The target was a DUF309 domain-containing protein from Hyphomicrobiales.

Target sequence: MKIVAVEDSLNSDVFRWGIDLFNHGYYWEAHEAWEPLWHAAQQSAQHRQFFKGLILLAAAGVKIREGKRVAAARHAARAAALFRRVALLPSRPF

Starting antibody Fv, numbered sequentially along each chain (H: for heavy, L: for light, no prefix for target residues): VH: EVQLVESGGGLIQPGGSLRLSCAASGFTFSKSSMSWVRQAPGKGLEWVSVISSSGSTYYADSVKGRFTISRDNSKNTLYLQMSSLRAEDTAVYYCARLHALIMTYWGQGTMVTVSS VL: DIQMTQSPFTLSASVGDRVTITCRASQSIGRFLNWYQQKPGKAPKLLIYAARYLQSGVPSRFSGSESGTDFTLTISSLQPEDFATYYCQQFLRRYYTFGQGTKVEIK

Structure prediction before any mutation:
Amino acid sequence: MKIVAVEDSLNSDVFRWGIDLFNHGYYWEAHEAWEPLWHAAQQSAQHRQFFKGLILLAAAGVKIREGKRVAAARHAARAAALFRRVALLPSRPF
Amino acid sequence: EVQLVESGGGLIQPGGSLRLSCAASGFTFSKSSMSWVRQAPGKGLEWVSVISSSGSTYYADSVKGRFTISRDNSKNTLYLQMSSLRAEDTAVYYCARLHALIMTYWGQGTMVTVSS
Amino acid sequence: DIQMTQSPFTLSASVGDRVTITCRASQSIGRFLNWYQQKPGKAPKLLIYAARYLQSGVPSRFSGSESGTDFTLTISSLQPEDFATYYCQQFLRRYYTFGQGTKVEIK
């Protein structure tokens, strides 16, 4: 999927930065990095759902760090459901 | 244009309390994380506290238990309630808007002086 | 906790000089470091984010780089408006830490 910042090259850099944060295990920070992208994605249901999925994955990581495995699984399940919905939407990702 | 205007600073005795305000405009306040950063006269920057757009709060060790960060999204206003003030809390207090962990905009600051 | 140590504390330079400021993290922080500029009596201003990317409107004479836990800010040809104090800042583990600052002064 092509990642497009809504209006700002900072937001495109921030998306990739969030991936780096997540992959280093900094889940709260990844959540904070991606949350503005979710708020900015008002005109694209695909982007809004995709970023919400990322935020929920980050939240699951935070819950894992806290030892709250039931809450982590719930967040992860919600994220998976959103990613499946994005995969079924017609293009613009299509 | 993003604007952040701090107010509520002044002279206070040790042990006293003070509430700082930061009026925000030019962006969707409710969707931004916000922070307080302070600077003692002639010294460097010191992070004080952060509040996320969802209301989660975190504090520097030096102020934990004495300061409370809060926000009123209906008034586009960030607050810092300070209590049990000490001389080492003397500083200019800045509010800052965060974008993805980056303090992208800063106010001009308000001075808090804690002195007998 | 993560400590950020800047050097030098004060740097004297002339217009046109190449200036290098160093920030060392006490442990690995990846590229999760920002640089801010502060002029006397003014609020700080974001200069560089993610160790090496220039904020919009920042002149190209500014650059950042990293090697391990060492981060550098370089001004390739110092201008009169660049006399200021520079701070590095990390933000990992829900805690923000600034370096002590480097004041760049007229020689």
């Amino acid at each position: 999927m092509k990642i497009v910042a809504v209006e700002d090259s900072l937001n495109s850099d921030v998306f990739r930065w969030g991936i780096d944060l997540f992959n280093h295990g900094y889940y709260w920070e990844a959540h904070e990095a991606w949350e503005p992208l979710w708020h900015a994605a008002q005109q694209s249901a695909q982007h809004r759902q995709f970023f919400k999925g990322l935020i929920l994955l980050a939240a699951a990581g935070v819950k894992i760090r806290e030892g709250k495995r039931v809450a982590a699984a719930r967040h992860a399940a919600r994220a998976a459901a959103l990613f499946r919905r994005v995969a079924l939407l017609p293009s613009r990702p299509f | 244009e993003v604007q952040l205007v701090e107010s509520g600073g002044g002279l206070i005795q040790p042990g006293g309390s003070l509430r700082l305000s930061c009026a925000a405009s030019g962006f969707t306040f409710s969707k931004s994380s916000m922070s307080w950063v302070r600077q003692a006269p002639g010294k460097g920057l010191e992070w004080v506290s952060v509040i996320s757009s969802s209301g989660s709060t975190y504090y520097a060790d030096s102020v934990k238990g004495r300061f409370t960060i809060s926000r009123d999204n209906s008034k586009n206003t960030l607050y810092l309630q300070m209590s049990s003030l000490r001389a080492e809390d003397t500083a200019v207090y800045y509010c800052a808007r965060l974008h993805a962990l980056i303090m992208t905009y800063w106010g001009q600051g308000t001075m808090v002086t804690v002195s007998s | 906790d993560i400590q950020m140590t800047q050097s030098p504390f004060t740097l004297s330079a002339s217009v046109g000089d190449r200036v290098t400021i160093t920030c060392r993290a006490s442990q690995s922080i990846g590229r999760f470091l920002n640089w801010y500029q502060q002029k006397p009596g003014k609020a700080p201003k974001l200069l560089i984010y993610a160790a090496r990317y220039l904020q919009s409107g920042v002149p190209s004479r500014f650059s950042g780089s990293e090697s391990g836990t060492d981060f550098t800010l370089t001004i390739s040809s110092l201008q009169p408006e660049d006399f200021a104090t520079y701070y590095c800042q990390q933000f990992l583990r829900r805690y923000y830490t600034f370096g002590q600052g480097t004041k760049v002064e007229i020689k």

All structures and binding changes described here were computed predictions, not measurements.

The first candidate carried H:S33→A, and here the mutation sharply lowered predicted binding. In the starting design, this CDR-H1 serine formed a hydrogen bond to target E32. Alanine lacks the hydroxyl needed to engage a carboxylate, and the variant could not be placed reliably on the target. That suggested the small polar contact helped to anchor the complex, and the starting design remained the running best.

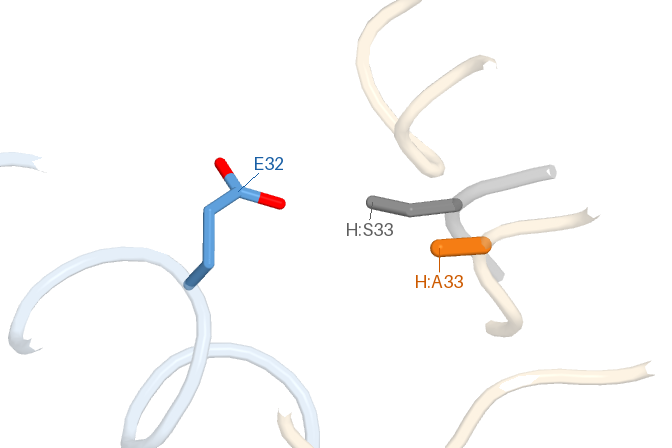
H:S33→A beside target E32, with the old side chain in gray, the new one in orange and the target residue in blue. Each close-up shows one of several predicted models, with close polar atoms joined by dashes; the discussion ignores those that don't recur across predictions.

With H:I102→L in CDR-H3, the binder was expected to bind the target more avidly. Both isomers lay against target W17, while H:H99 lost its hydrogen bond to N11, and both H:H99 and L:Y49 lost contact with L10. The contacts alone did not explain the gain, although moving the side-chain branch away from the backbone may have improved the fit against the indole. This candidate became the running best.

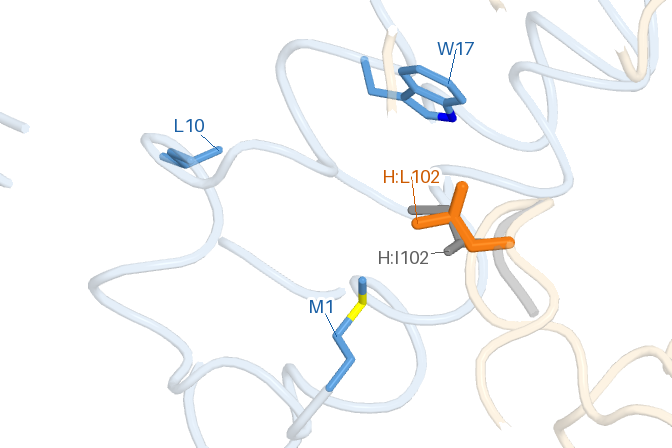
H:I102→L with target M1, L10 and W17.

In the L:F32→Y variant, the modelled interaction was weakened. The CDR-L1 phenylalanine had nestled among target W17, D20, L21, H24 and Y26. Tyrosine kept most of these neighbours and added a hydrogen bond to D20, but lost H24. The new bond perhaps failed to repay the cost of fitting a hydroxyl into a largely nonpolar site, and phenylalanine was retained.

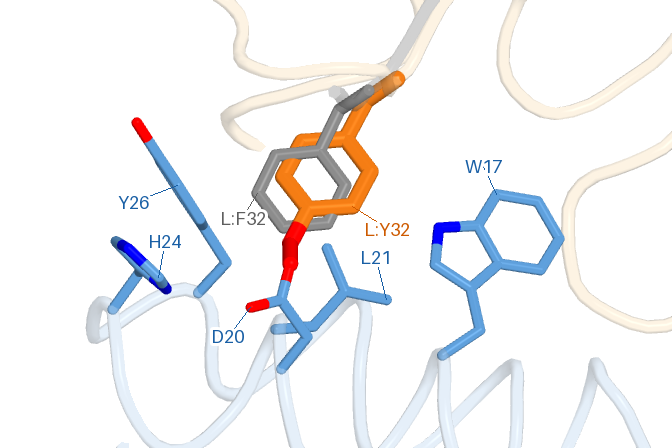
L:F32→Y among target W17, D20, L21, H24 and Y26.

After L:R94→K in CDR-L3, the binder was predicted to hold the target more loosely than the running best did. Lysine preserved the packing against target W28 and the backbone hydrogen bond to E29, but not the salt bridge to E66. Positive charge alone was apparently insufficient, perhaps because the bridge needed the longer reach and broad guanidinium group of arginine.

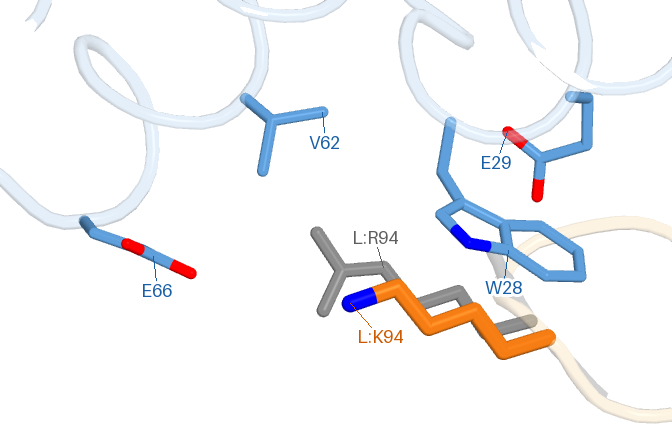
L:R94→K with target W28, E29, V62 and E66.

The candidate bearing H:Y58→V had a computed affinity that roughly matched the running best. The CDR-H2 tyrosine had rested against target W28, whereas the shorter valine found no lasting partner, and L:F32 also lost contact with H24. The aromatic contact at H:58 therefore seemed dispensable, but removing it brought no advantage and the mutation was not kept.

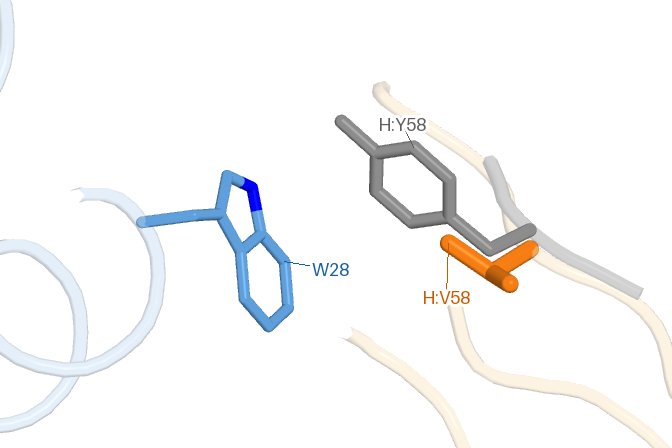
H:Y58→V with target W28.

The next candidate combined H:L101→S/L:F91→G, and here the mutations greatly lowered predicted binding. The CDR-H3 leucine had pressed against target W28, E29 and E32, and the CDR-L3 phenylalanine against W17. Both replacements removed nonpolar bulk, and no dependable binding mode emerged. Lost packing was a plausible cause, though the effect could not be divided between the two sites.

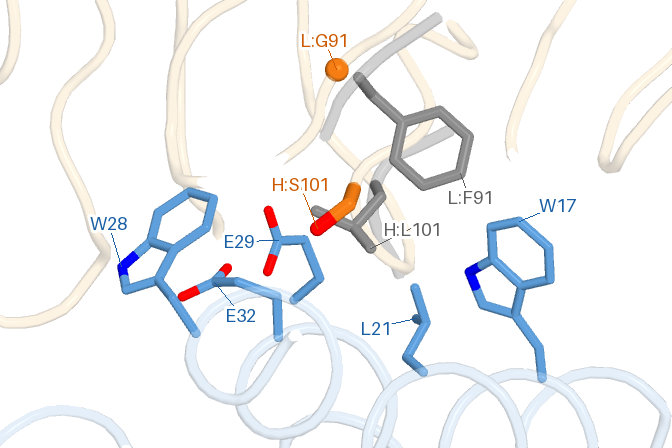
H:L101→S/L:F91→G with target W17, L21, W28, E29 and E32.

With L:F32→K/L:L92→I, the binder was expected to bind far less avidly, and its position on the target became uncertain. One mutation put a flexible, charged side chain where a ring had met target W17, D20, L21, H24 and Y26. The other changed the branching of a CDR-L3 leucine that touched Y26. Burying lysine may have been costly even with D20 nearby, but neither mutation was tested alone.

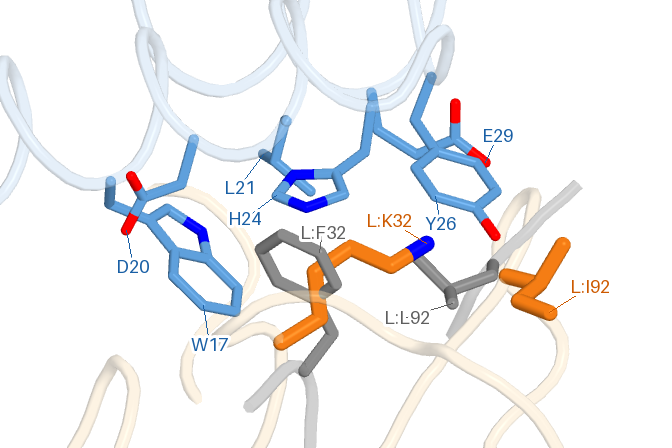
L:F32→K/L:L92→I with target W17, D20, L21, H24, Y26 and E29.

In the H:S53→I/L:Y49→L variant, the predicted interaction was weakened. The CDR-H2 serine had made a hydrogen bond to target E35, and the framework tyrosine one to D13. Their aliphatic replacements leaned instead on W28 and W17, respectively, and the binder moved on the target. L:Y53 gained contact with D13, but L:R93 lost its backbone hydrogen bond to E29 and L:R94 its salt bridge to E66. The added packing seemingly did not make up for the lost polar contacts.

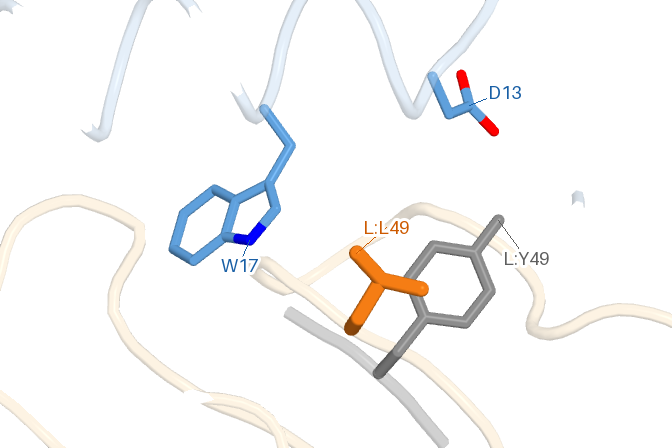
L:Y49→L with target D13 and W17.

After L:Y49→H, the modelled binder held on about as tightly as the running best did. Histidine gave up the tyrosine's hydrogen bond to target D13 and settled against W17. Elsewhere, H:H99 recovered its hydrogen bond to N11 and H:L102 reached L10, while the salt bridge from L:R94 to E66 disappeared. Gains and losses appeared to cancel, and tyrosine stayed.

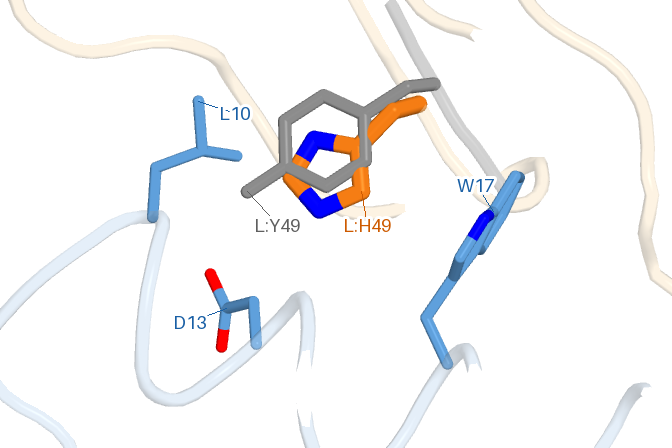
L:Y49→H with target L10, D13 and W17.

For the H:H99→Y candidate, computed affinity increased relative to the running best. This CDR-H3 histidine had touched only target P36, whereas tyrosine kept that contact and extended to M1 and V14. The larger ring probably covered nonpolar surface that the imidazole had left exposed. The mutation joined H:I102→L in the new running best.

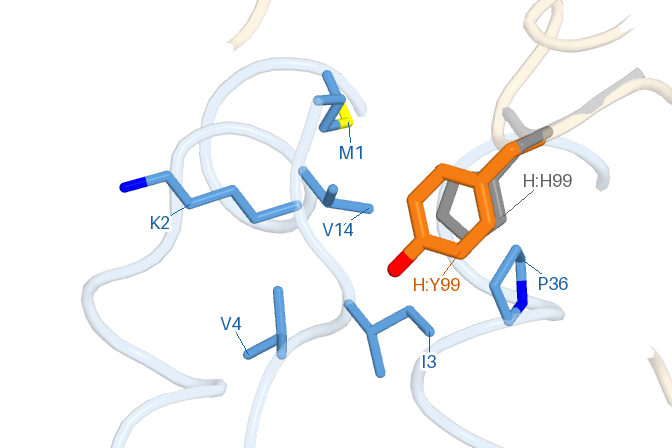
H:H99→Y with target M1, K2, I3, V4, V14 and P36.

In CDR-H1, H:K31→R kept predicted binding steady. Arginine lay against target H39 just as lysine had. Both offer a long chain with a positive tip, and the guanidinium group found no additional partner, which may explain why the exchange mattered so little. It was not carried forward.

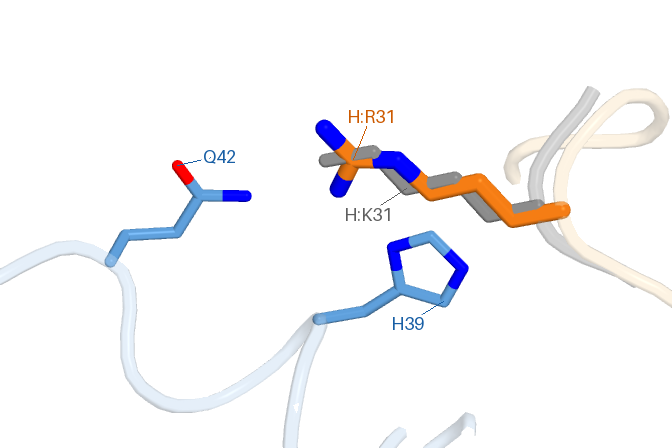
H:K31→R with target H39 and Q42.

With H:S53→P, the binder was expected to bind less avidly. Proline has no hydroxyl to donate a hydrogen bond, and it only grazed target E35, the serine's former partner. H:L101 gained packing against W28 and L:A50 against W17, but in this arrangement those contacts apparently did not offset the missing bond. The running best was unchanged.

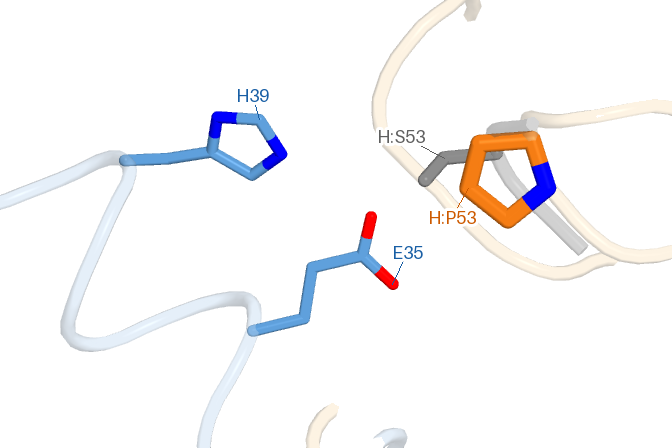
H:S53→P with target E35 and H39.

In the L:F91→S variant, the modelled interaction was severely weakened. The phenylalanine ring had packed against target W17, and with a small polar residue in its place the complex had no well-defined geometry. The existing binding mode seemed to depend on that ring, in keeping with the earlier candidate that included glycine here. This mutation was also set aside.

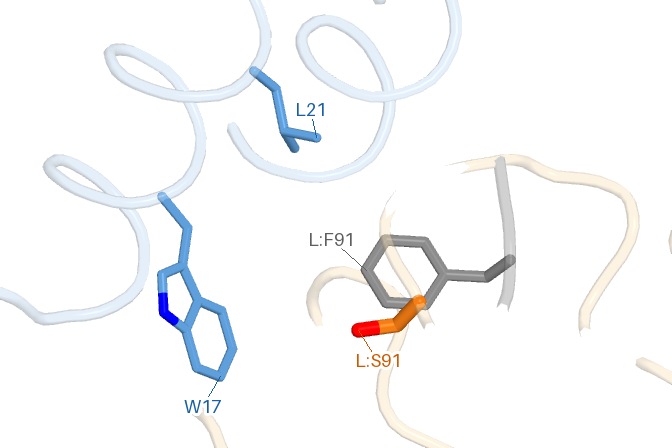
L:F91→S with target W17 and L21.

After H:S53→P/L:F91→S, the binder was predicted to hold the target more tightly than the running best did, although each mutation alone had been harmful. The antibody sat differently on the target, with proline now against W28 and the new serine only brushing Y26. H:K31 left H39 and made a backbone hydrogen bond to W28, while H:Y99 packed against E32 and bonded to its backbone. The hydrogen bond from H:S33 to E32 and the contact between H:Y58 and W28 were lost. The pair appeared to favor an alternative arrangement in which earlier anchors were no longer needed, and both mutations entered the running best.

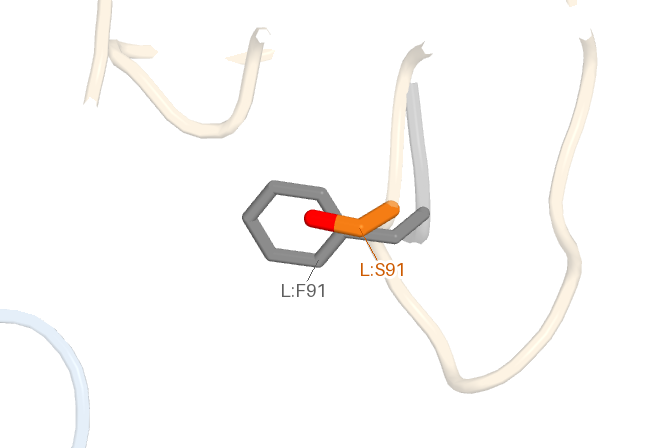
L:F91→S, with the previous binder superimposed on the new pose and no target residue near enough to be drawn.

For the H:A100→H/L:F32→L candidate, computed affinity fell far below that of the running best. The CDR-H3 alanine had made backbone hydrogen bonds to target W17 and E32 and touched A33. Histidine kept these, adding packing against W17 and E32 and a further hydrogen bond to W17. Leucine at L:32 retained W17 and H24 but lost Y26. L:S91 gained a backbone hydrogen bond to Y26, while H:Y99 lost its bond to the E32 backbone and its contact with P36. Crowding in CDR-H3 or the missing light-chain ring could have been responsible, but their effects were not separated.

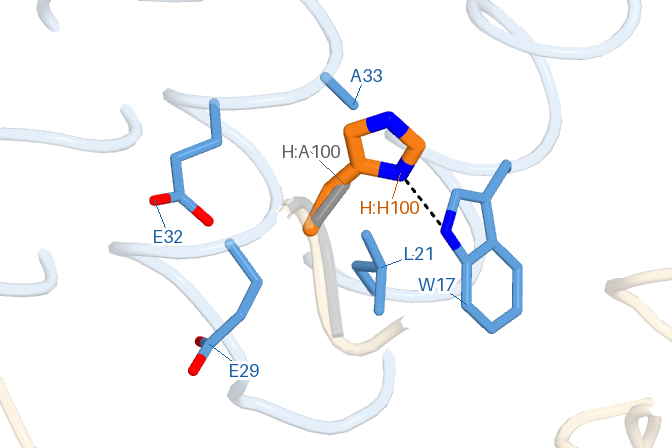
H:A100→H with target W17, L21, E29, E32 and A33.

Tried again in the shifted arrangement, H:K31→R left predicted binding about the same. Both lysine and arginine lay against target W28 and made a backbone hydrogen bond to it, although H:Y99 lost contact with P36 in the variant. A main-chain bond should depend little on which charged group ends the side chain, and lysine was retained.

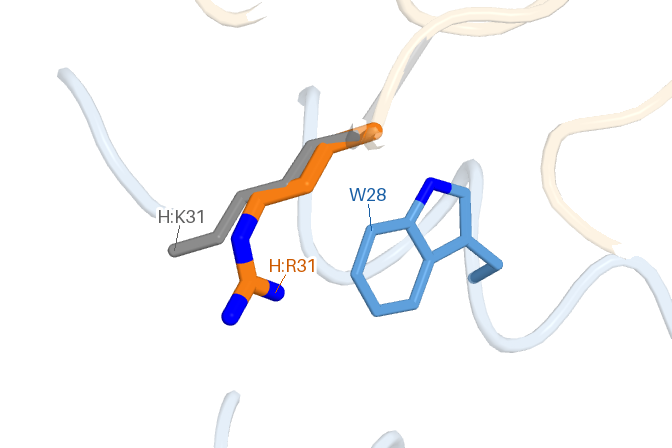
H:K31→R beside target W28.

With H:A100→N/L:Y53→K, the binder was expected to bind much less avidly, and no trustworthy placement was found. Asparagine added polar bulk where alanine had fitted against target A33 and made backbone hydrogen bonds to W17 and E32. In CDR-L2, lysine replaced a ring that had rested on D13 and R16. Poor accommodation of the asparagine or repulsion between lysine and R16 was plausible, but the pair did not reveal which mattered.

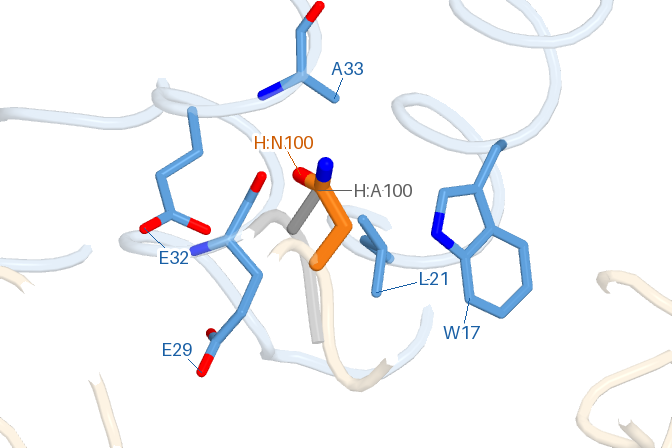
H:A100→N with target W17, L21, E29, E32 and A33.

The best design overall carried H:S53→P/H:H99→Y/H:I102→L/L:F91→S. It was predicted to bind far better than the starting antibody, with moderate confidence in the modelled interface.

Final sequence: VH: EVQLVESGGGLIQPGGSLRLSCAASGFTFSKSSMSWVRQAPGKGLEWVSVISPSGSTYYADSVKGRFTISRDNSKNTLYLQMSSLRAEDTAVYYCARLYALLMTYWGQGTMVTVSS VL: DIQMTQSPFTLSASVGDRVTITCRASQSIGRFLNWYQQKPGKAPKLLIYAARYLQSGVPSRFSGSESGTDFTLTISSLQPEDFATYYCQQSLRRYYTFGQGTKVEIK

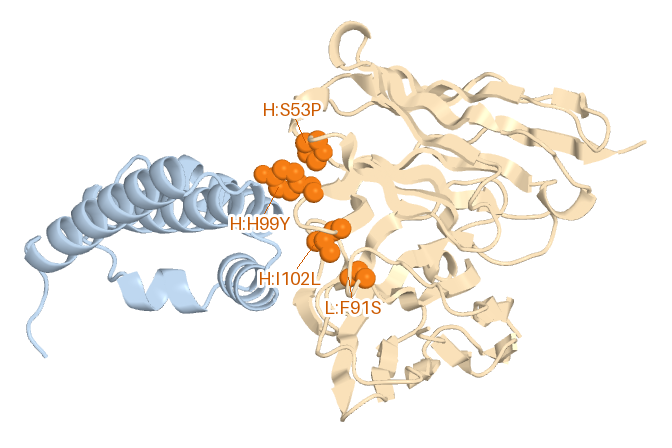
The whole final complex, with the target in pale blue, the binder in pale orange and the side chains that differ from the start as orange spheres.

The predictions favored a binder that surrounded target W17 and its neighbours with nonpolar side chains. H:L101, H:L102, L:F32, L:Y49 and L:A50 all met that tryptophan in the final complex. Single mutations supported leucine over isoleucine at H:102, phenylalanine over tyrosine at L:32, and tyrosine over histidine at H:99, which ended up against E32 and P36. Around this core, arginines paired with the target's acids, L:R31 with D20 and L:R94 with E29, while H:K31, H:A100, L:R93 and L:R94 supplied backbone hydrogen bonds. Arginine at H:31 was tolerated in both arrangements, as were valine at H:58 and histidine at L:49 in the earlier one.

The predictions disfavored replacing L:F32 and, on the evidence of paired mutations only, enlarging H:A100. In the earlier arrangement they also disfavored lysine at L:94 and the isolated loss of the hydroxyl at H:33, the hydroxyl at H:53 or the ring at L:91. Proline at H:53 and serine at L:91 were favored only together, so the side chain preferred at either position appeared to depend on how the whole antibody sat on the target.